Designing a minibinder against a Streptomyces DUF317 domain-containing protein

Target sequence: MEAPLNPYHPLDPSHPDSPDPVYWVTPRHLAGDDGALAERICDLLAGMGWRMWPTSRHTLLYVSPDELRGAEWILAGYPFELGGLPVAWQLSARTHSFSAMTEWNAYFTAGVPHEALADLLLALDAGESPDAGFDEPETVLTALVARGWIRDVDRPRTTVTDPGFSSSVSLEEVPPLIQDADPRPDLAGWQAWAEPVLGAPYLWCASFSSSVPHDLVAVFASSLASSAPVPRRTLPDGAEGRLTVVRRS

Starting binder sequence: SNREELEEFLSMIKEGKAEEIDLEELLKIAQAALAYAKENDQPERIKELLRLAIKSIKELIESDLSPDDLDAERRLKLFVLRVLIRWMFAQ

Predicted complex (target, then binder):
């Protein structure tokens, strides 16, 4: 049975013997991470040959074979939150393996759809360059608009929001999602979040430093905005009335 | 031995028996992993992570979380221990 061809098939989340995962869910940006974000990302990183390194900051750092890229799983004690949520993953890149400083960083909370982070990591591992030799912020906005997202009326050159008004991606001069502890000037850049009900807690947040290649942000954004249903075992709290859910068969 | 206990833990996961490992057993595994790390002169940072895992599991045992939330936390701690133990065995 092809689950994506039956979007109207009712789901039965109470079935105890259902294979995991049990639902086809849209939209992806509200589908959550199914409680599986860390495991799926670790499996992906290991499959790409990245080596793991425990740090004194209570993180597990995965390093690319060329040592130019890092993906760090934060286990405890990270110095800041995004949108009131703990940071779960930090991605980083440096221009040279011997450089002490990263060129850019990106931060992701639990709840981020793991497909979007996985797509970003695959692009990061592949080392792909922008097609035109220029890397433009418009690339991000165009990718989302092509998938039905709507430019903000007041900020059409920096901000797009999904048609249901529950998720946004915005290029910010001041990173509103990073609120205290370590004000980093290089963190003024792309921010993404899901707030499924106005005034409710964020489902997830992501923040990219200003030096991040816009094409990489566009990969993440395009994945978030995909109309393809994703499989989930469980549904995130707070998004129940906003999801289209079909039981897998 | 501590190593034998950790090998049995990894074997149970490979055999698909992770659901049979409750929090009390997971605590014993975490304690055995810390003992193994000390016996094998593992870096202080890995021992600190194992102490954090032990503390976290003890807190979960004493918590008032719902059964579903407890199971989610148990799965996460189990995964963390698997990763750390495999890392130590690879040294």
């Amino acid at each position: 049975m092809e689950a994506p061809l039956n979007p109207y098939h009712p789901l039965d989340p109470s079935h105890p013997d259902s294979p995991d995962p049990v639902y086809w869910v849209t939209p992806r940006h509200l589908a959550g991470d199914d409680g599986a974000l860390a495991e799926r990302i670790c499996d992906l990183l290991a499959g790409m040959g990245w080596r793991m390194w425990p740090t004194s900051r209570h993180t597990l750092l995965y390093v690319s074979p060329d040592e130019l890229r890092g993906a760090e799983w934060i286990l405890a004690g990270y110095p800041f939150e995004l949108g009131g949520l703990p940071v779960a993953w930090q991605l980083s890149a440096r221009t040279h393996s011997f450089s002490a400083m990263t060129e850019w960083n990106a931060y992701f909370t639990a709840g981020v759809p793991h497909e979007a982070l996985a797509d970003l990591l695959l692009a990061l591992d592949a080392g792909e360059s922008p097609d035109a030799g220029f890397d433009e912020p418009e690339t991000v906005l165009t990718a989302l608009v092509a998938r039905g997202w709507i430019r903000d009326v007041d900020r059409p050159r920096t901000t797009v929001t999904d048609p249901g008004f529950s998720s946004s991606v915005s290029l910010e001069e001041v990173p509103p999602l990073i609120q205290d502890a370590d004000p980093r000037p290089d963190l003024a850049g792309w921010q993404a979040w899901a707030e499924p009900v106005l005034g409710a807690p964020y489902l997830w947040c992501a923040s990219f430093s200003s030096s991040v290649p816009h094409d990489l942000v566009a990969v993440f954004a395009s994945s978030l905005a995909s109309s393809a249903p994703v499989p989930r075992r469980t549904l995130p709290d707070g998004a129940e009335g906003r999801l289209t859910v079909v039981r897998r068969s | 031995s501590n190593r034998e206990e950790l090998e049995e833990f990894l074997s149970m996961i490979k055999e698909g028996k992770a659901e049979e490992i409750d929090l009390e057993e997971l605590l014993k595994i975490a304690q055995a992993a810390l003992a193994y790390a000390k016996e094998n002169d593992q870096p202080e940072r890995i021992k600190e992570l194992l102490r954090l895992a032990i503390k976290s599991i003890k807190e979960l045992i004493e918590s008032d979380l719902s059964p579903d939330d407890l199971d989610a936390e148990r799965r996460l701690k189990l995964f963390v221990l698997r990763v750390l133990i495999r890392w130590m065995f690879a040294q």

Every structure and binding outcome here comes from computation rather than measurement.

1. If the binder undergoes L49H and F79K, its complex with the target is predicted to form far less readily. In the starting design, Leu49 rests on target Pro54 and His58, and Phe79 on target Glu39, Cys42 and Trp73. The candidate has no reliable pose. Making two hydrophobic contacts polar is a likely cause, but their effects cannot be separated.

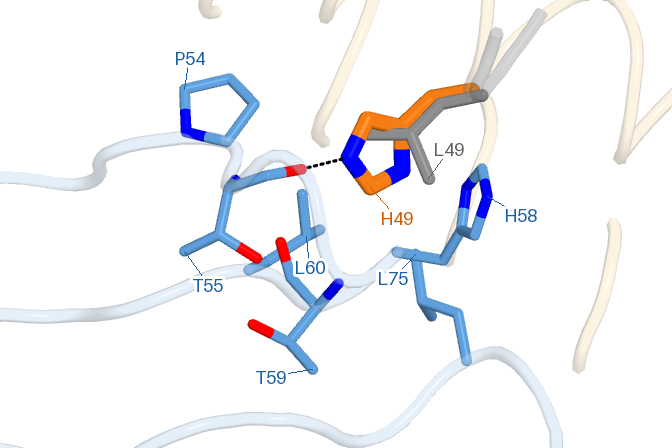
L49H near target Pro54, His58 and Leu75, with the old side chain gray, the new one orange and target residues blue. Each close-up shows one of several predicted models, with close polar atoms joined by dashes; only those that persist from model to model count as bonds in the text.

2. Predicted binding by the R45K candidate resembles that of the best design so far. Like arginine, lysine hydrogen-bonds to the backbone of target Pro54 and lies against Pro54 and Thr55, so either long, positive donor seems to serve. Binder Leu84 also picks up target Leu60, but the starting design stays.

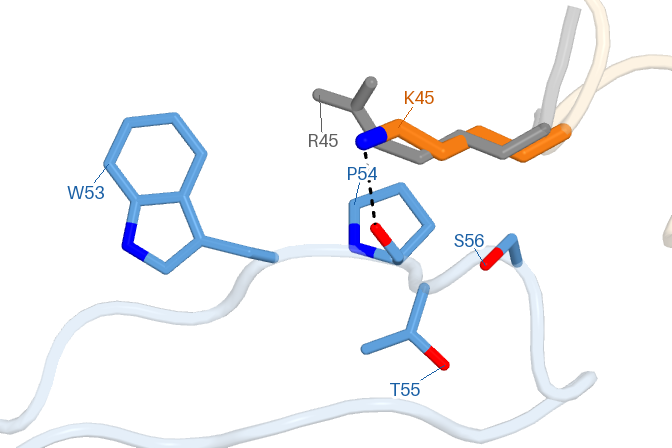
R45K beside target Pro54, Thr55 and Ser56.

3. In the candidate with E48N and F79R, the binder's modelled hold on the target is far weaker, and no dependable pose emerges. Binder Glu48 only grazes target His58, whereas Phe79 covers target Cys42 and Trp73. Placing a charge on that nonpolar surface is the likelier problem, though neither mutation is tested alone.

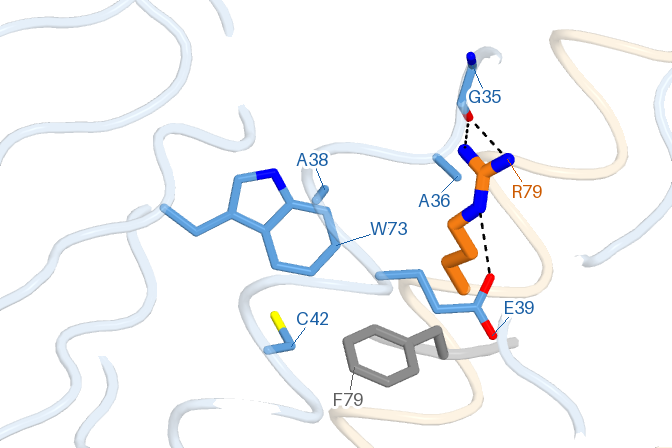
F79R beside target Glu39, Cys42 and Trp73.

4. Due to E48D, the predicted interaction is reinforced. Aspartate keeps the negative charge on a shorter side chain in helix 3 and, like glutamate, hardly meets target His58, so its own contacts do not explain the gain. The binder shifts, however, bringing its Leu52 against target Ala76, which may help. E48D is carried forward.

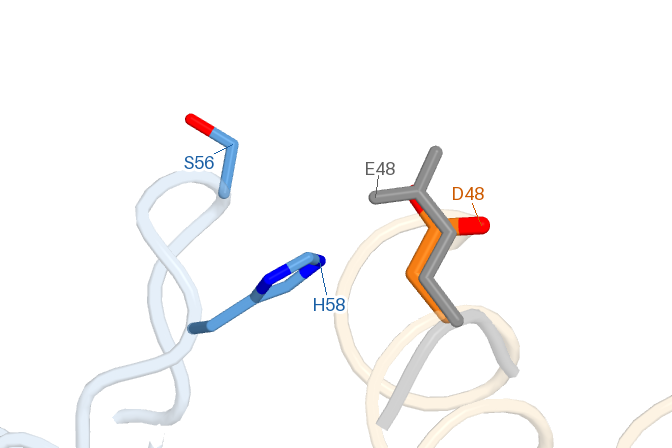
E48D near target Ser56 and His58.

5. If the binder takes on F79V, the complex is expected to form far more readily. On helix 4, valine keeps phenylalanine's contacts with target Glu39, Cys42 and Trp73 and adds Ala38. The pose shifts, so binder Asp68 meets target Thr234 and binder Arg75 meets target Arg233, although binder Asp69 nears the like-charged target Asp237. A compact hydrophobic side chain probably lets the helix settle better. F79V is kept.

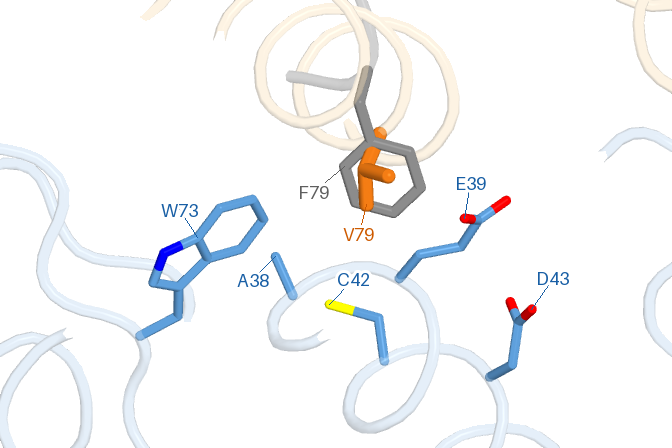
F79V among target Ala38, Glu39, Cys42 and Trp73.

6. With L49R and L76P, computed binding falls far behind that of the best design so far. Binder Arg49 hydrogen-bonds to the backbone of target His58 but gives up leucine's contact with Pro54. Binder Pro76 scarcely reaches target Trp73, where leucine sits, and proline may also distort helix 4. In the shifted pose, binder Arg45 loses its hydrogen bond, and a new salt bridge from binder Arg86 to target Asp43 does not make up the losses.

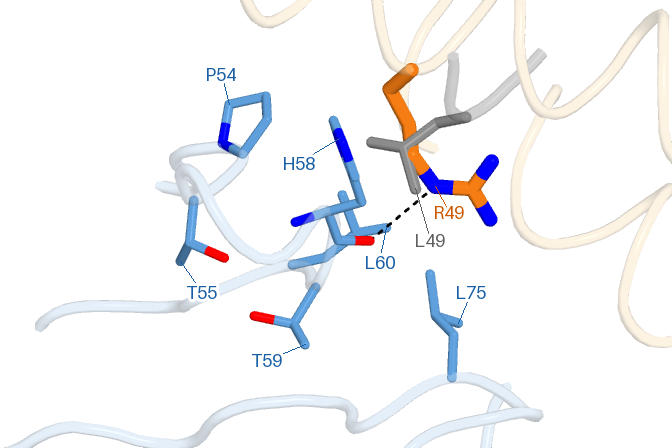
L49R near target Pro54, Thr55 and His58.

7. In the candidate with E19A and V80K, the predicted hold is much weaker. Binder position 19 lies in a loop with no lasting target contact before or after. Lys80 touches target Trp73 and Leu75 just as valine does, while binder Leu52 leaves target Ala76. The cost plausibly comes from pressing a charge against hydrophobic side chains, though E19A cannot be excluded.

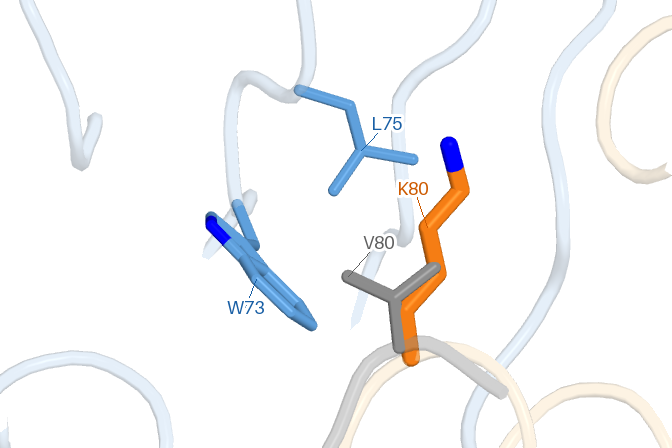
V80K beside target Trp73 and Leu75.

8. Due to R82V, the modelled interaction is severely undermined. Binder Arg82 forms a salt bridge with target Asp43, whereas valine merely brushes target Pro10. The binder moves, its Leu78 and Val79 meeting target Leu11 and Pro10, and Val79 leaves target Cys42. The salt bridge appears to keep helix 4 in place.

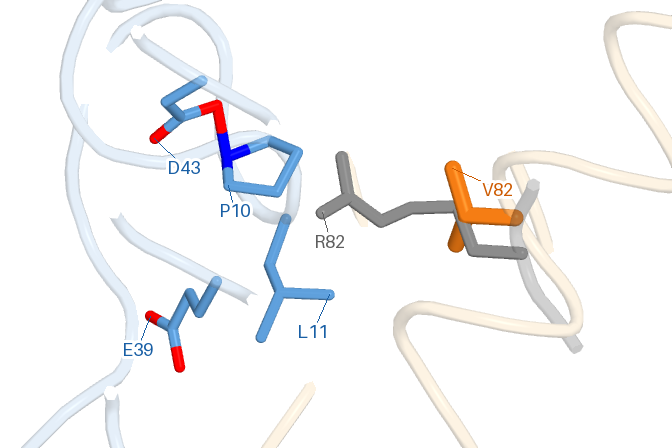
R82V with target Pro10, Leu11, Glu39 and Asp43.

9. If the binder undergoes I46A and A72Y, the complex is predicted to form more readily. Ala46 gives up most of isoleucine's contact with target Pro54. At binder position 72, alanine only skims target Asp34 and Gly35, while tyrosine lies along the loop from Asp33 to Gly35 and hydrogen-bonds to Asp33. Binder Asp71 also gains a salt bridge with target Arg233, and binder Leu84 reaches target Pro54. Neither mutation can take the credit alone, and both are carried forward.

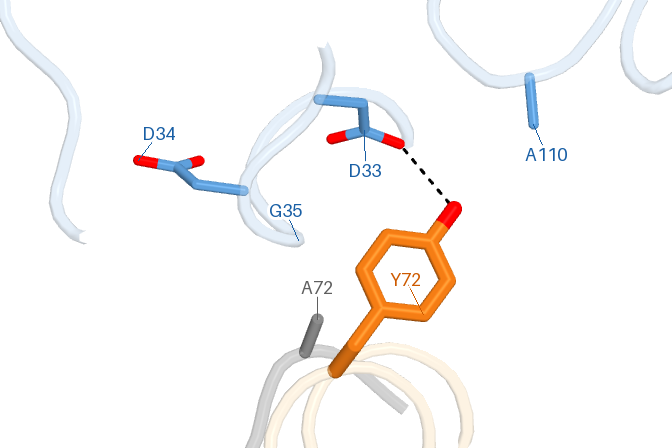
A72Y beside target Asp33, Asp34 and Gly35.

10. With V83W and W87L, predicted binding trails that of the best design so far by a wide margin. Binder Val83 touches target Met52, while Trp87 hydrogen-bonds to that residue's backbone and covers the target strand from Met52 to Pro54. The candidate cannot be placed with confidence. Leucine's side chain cannot donate that bond, and tryptophan at 83 may crowd the strand; either could be responsible.

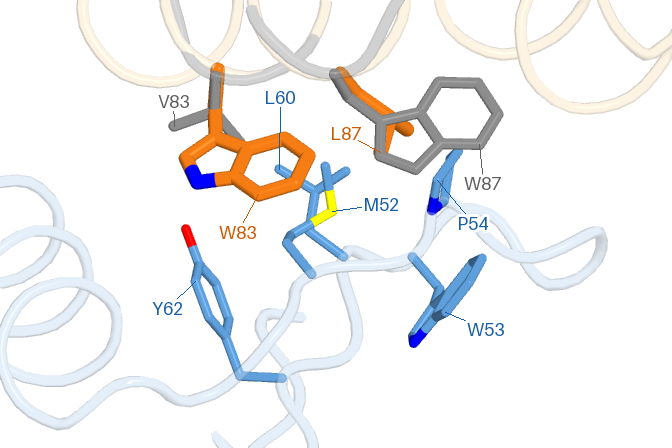
V83W and W87L laid onto the earlier design's pose, near target Met52, Trp53 and Pro54.

11. In the V79I candidate, the binder's computed hold is weaker. Isoleucine retains target Glu39 and Trp73 but loses Cys42. Binder Arg75 gains a hydrogen bond to the backbone of target Gly35, yet binder Tyr72 no longer lies against target Asp33 and Asp34, and binder Arg45 leaves target Ser56. Even one extra carbon seems to disturb how the helix sits.

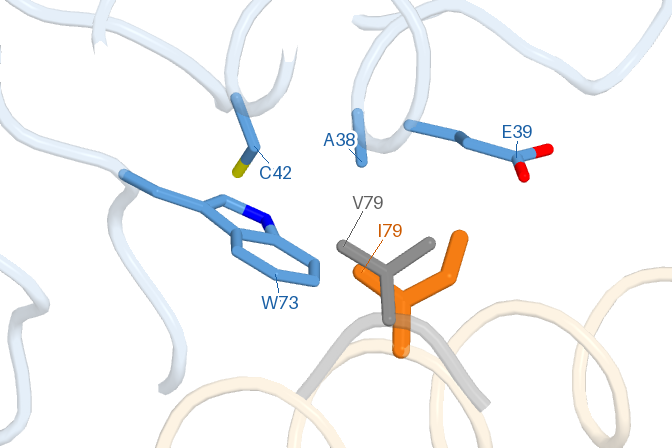
V79I among target Ala38, Glu39, Cys42 and Trp73.

12. R82E is predicted to undermine the interaction greatly. It replaces the positive partner of target Asp43 with a negative side chain that would probably repel it, and no reliable pose results. Since both valine and glutamate fare badly here, the salt bridge is the likely requirement.

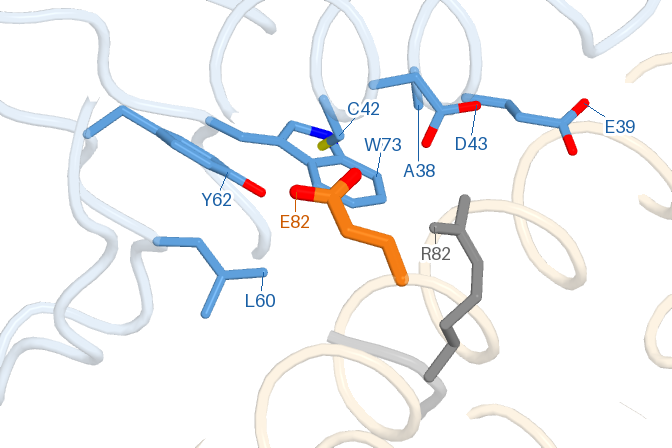
R82E laid onto the earlier design's pose, near target Glu39, Cys42 and Asp43.

13. If the binder receives Y72T and L76N, the complex is expected to form about as readily. Thr72 keeps only target Gly35 among tyrosine's partners, and Asn76 leans on target Trp73 as leucine does. Tyrosine's hydrogen bond to target Asp33 thus looks dispensable in this pairing, a caution against crediting it for the gain in candidate 9. Neither mutation is kept.

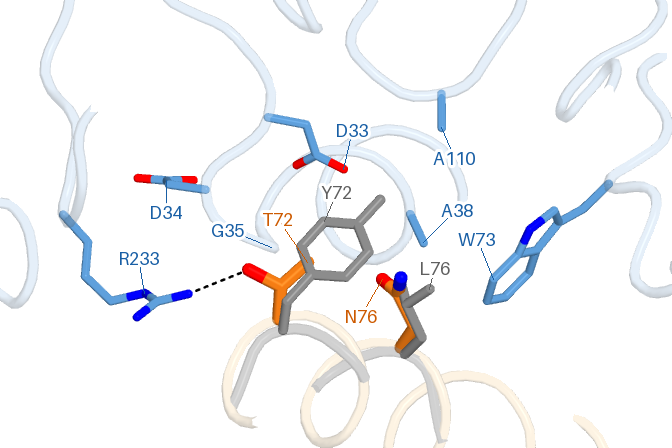
Y72T and L76N near target Asp33, Gly35 and Trp73.

14. Modelled binding by the candidate with L49I and Y72D is close to that of the best design so far. Ile49 stays hydrophobic, keeping target Pro54 and His58 and adding Leu75. Binder Asp72 still touches target Gly35 but trades Asp33 and Asp34 for a salt bridge with Arg233. Gains and losses may balance, and the pair is not adopted.

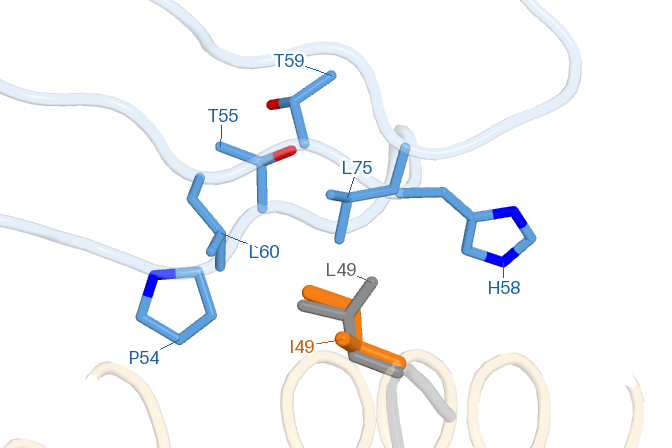
L49I near target Pro54, His58 and Leu75.

15. In the R45D candidate, the predicted hold is far weaker, with no trustworthy pose. Binder Arg45 stretches along target Pro54, Thr55 and Ser56 and hydrogen-bonds to the Pro54 backbone. Aspartate is short, negative and unable to donate that bond, which may explain why lysine is tolerated here and it is not.

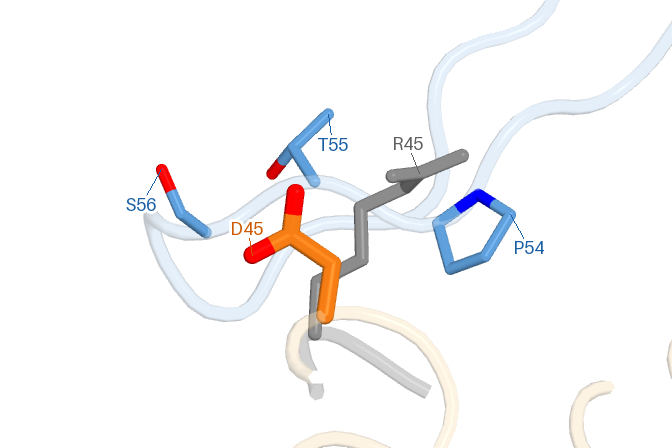
R45D laid onto the earlier design's pose, beside target Pro54, Thr55 and Ser56.

16. Due to V79Y, the computed interaction is badly undermined. Valine fits against target Glu39, Cys42 and Trp73, whereas the tyrosine candidate finds no convincing placement. A large ring with a polar hydroxyl probably suits this site poorly, consistent with valine outranking both phenylalanine and isoleucine.

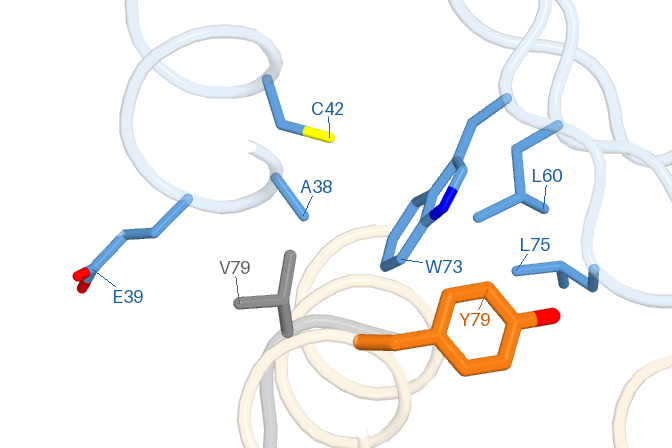
V79Y laid onto the earlier design's pose, among target Glu39, Cys42 and Trp73.

The best design overall is candidate 9, which carries I46A, E48D, A72Y and F79V and is predicted to bind far better than the start.

Final binder sequence: SNREELEEFLSMIKEGKAEEIDLEELLKIAQAALAYAKENDQPERAKDLLRLAIKSIKELIESDLSPDDLDYERRLKLVVLRVLIRWMFAQ

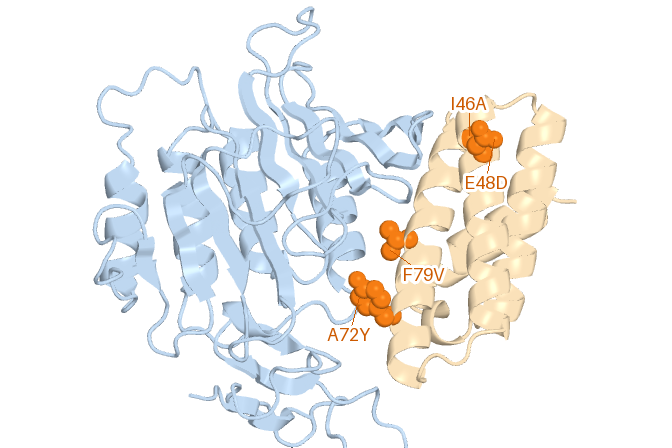
The whole final complex, with the target pale blue, the binder pale orange and side chains that differ from the start as orange spheres.

The predictions favor a binder whose helices 3 and 4 combine hydrophobic packing with a few polar anchors. Single mutations give the clearest lessons: a long, positive donor at binder position 45 for the backbone of target Pro54, arginine at 82 for target Asp43, and a compact valine at 79 against target Cys42 and Trp73. Aspartate is preferred to glutamate at 48, apparently indirectly.

Paired mutations suggest, less firmly, keeping leucine or isoleucine at binder position 49, valines at 80 and 83, and tryptophan at 87 along the target strand at Met52. Alanine at 46 and tyrosine at 72 are favored together, though 72 also accepts threonine or aspartate, and 76 asparagine, in the combinations tried. The predictions argue against acidic residues at 45 or 82, losing the salt bridge to target Asp43, and added bulk at 79. Positive charges at 49, 79 or 80 and proline within helix 4 are probably best avoided as well.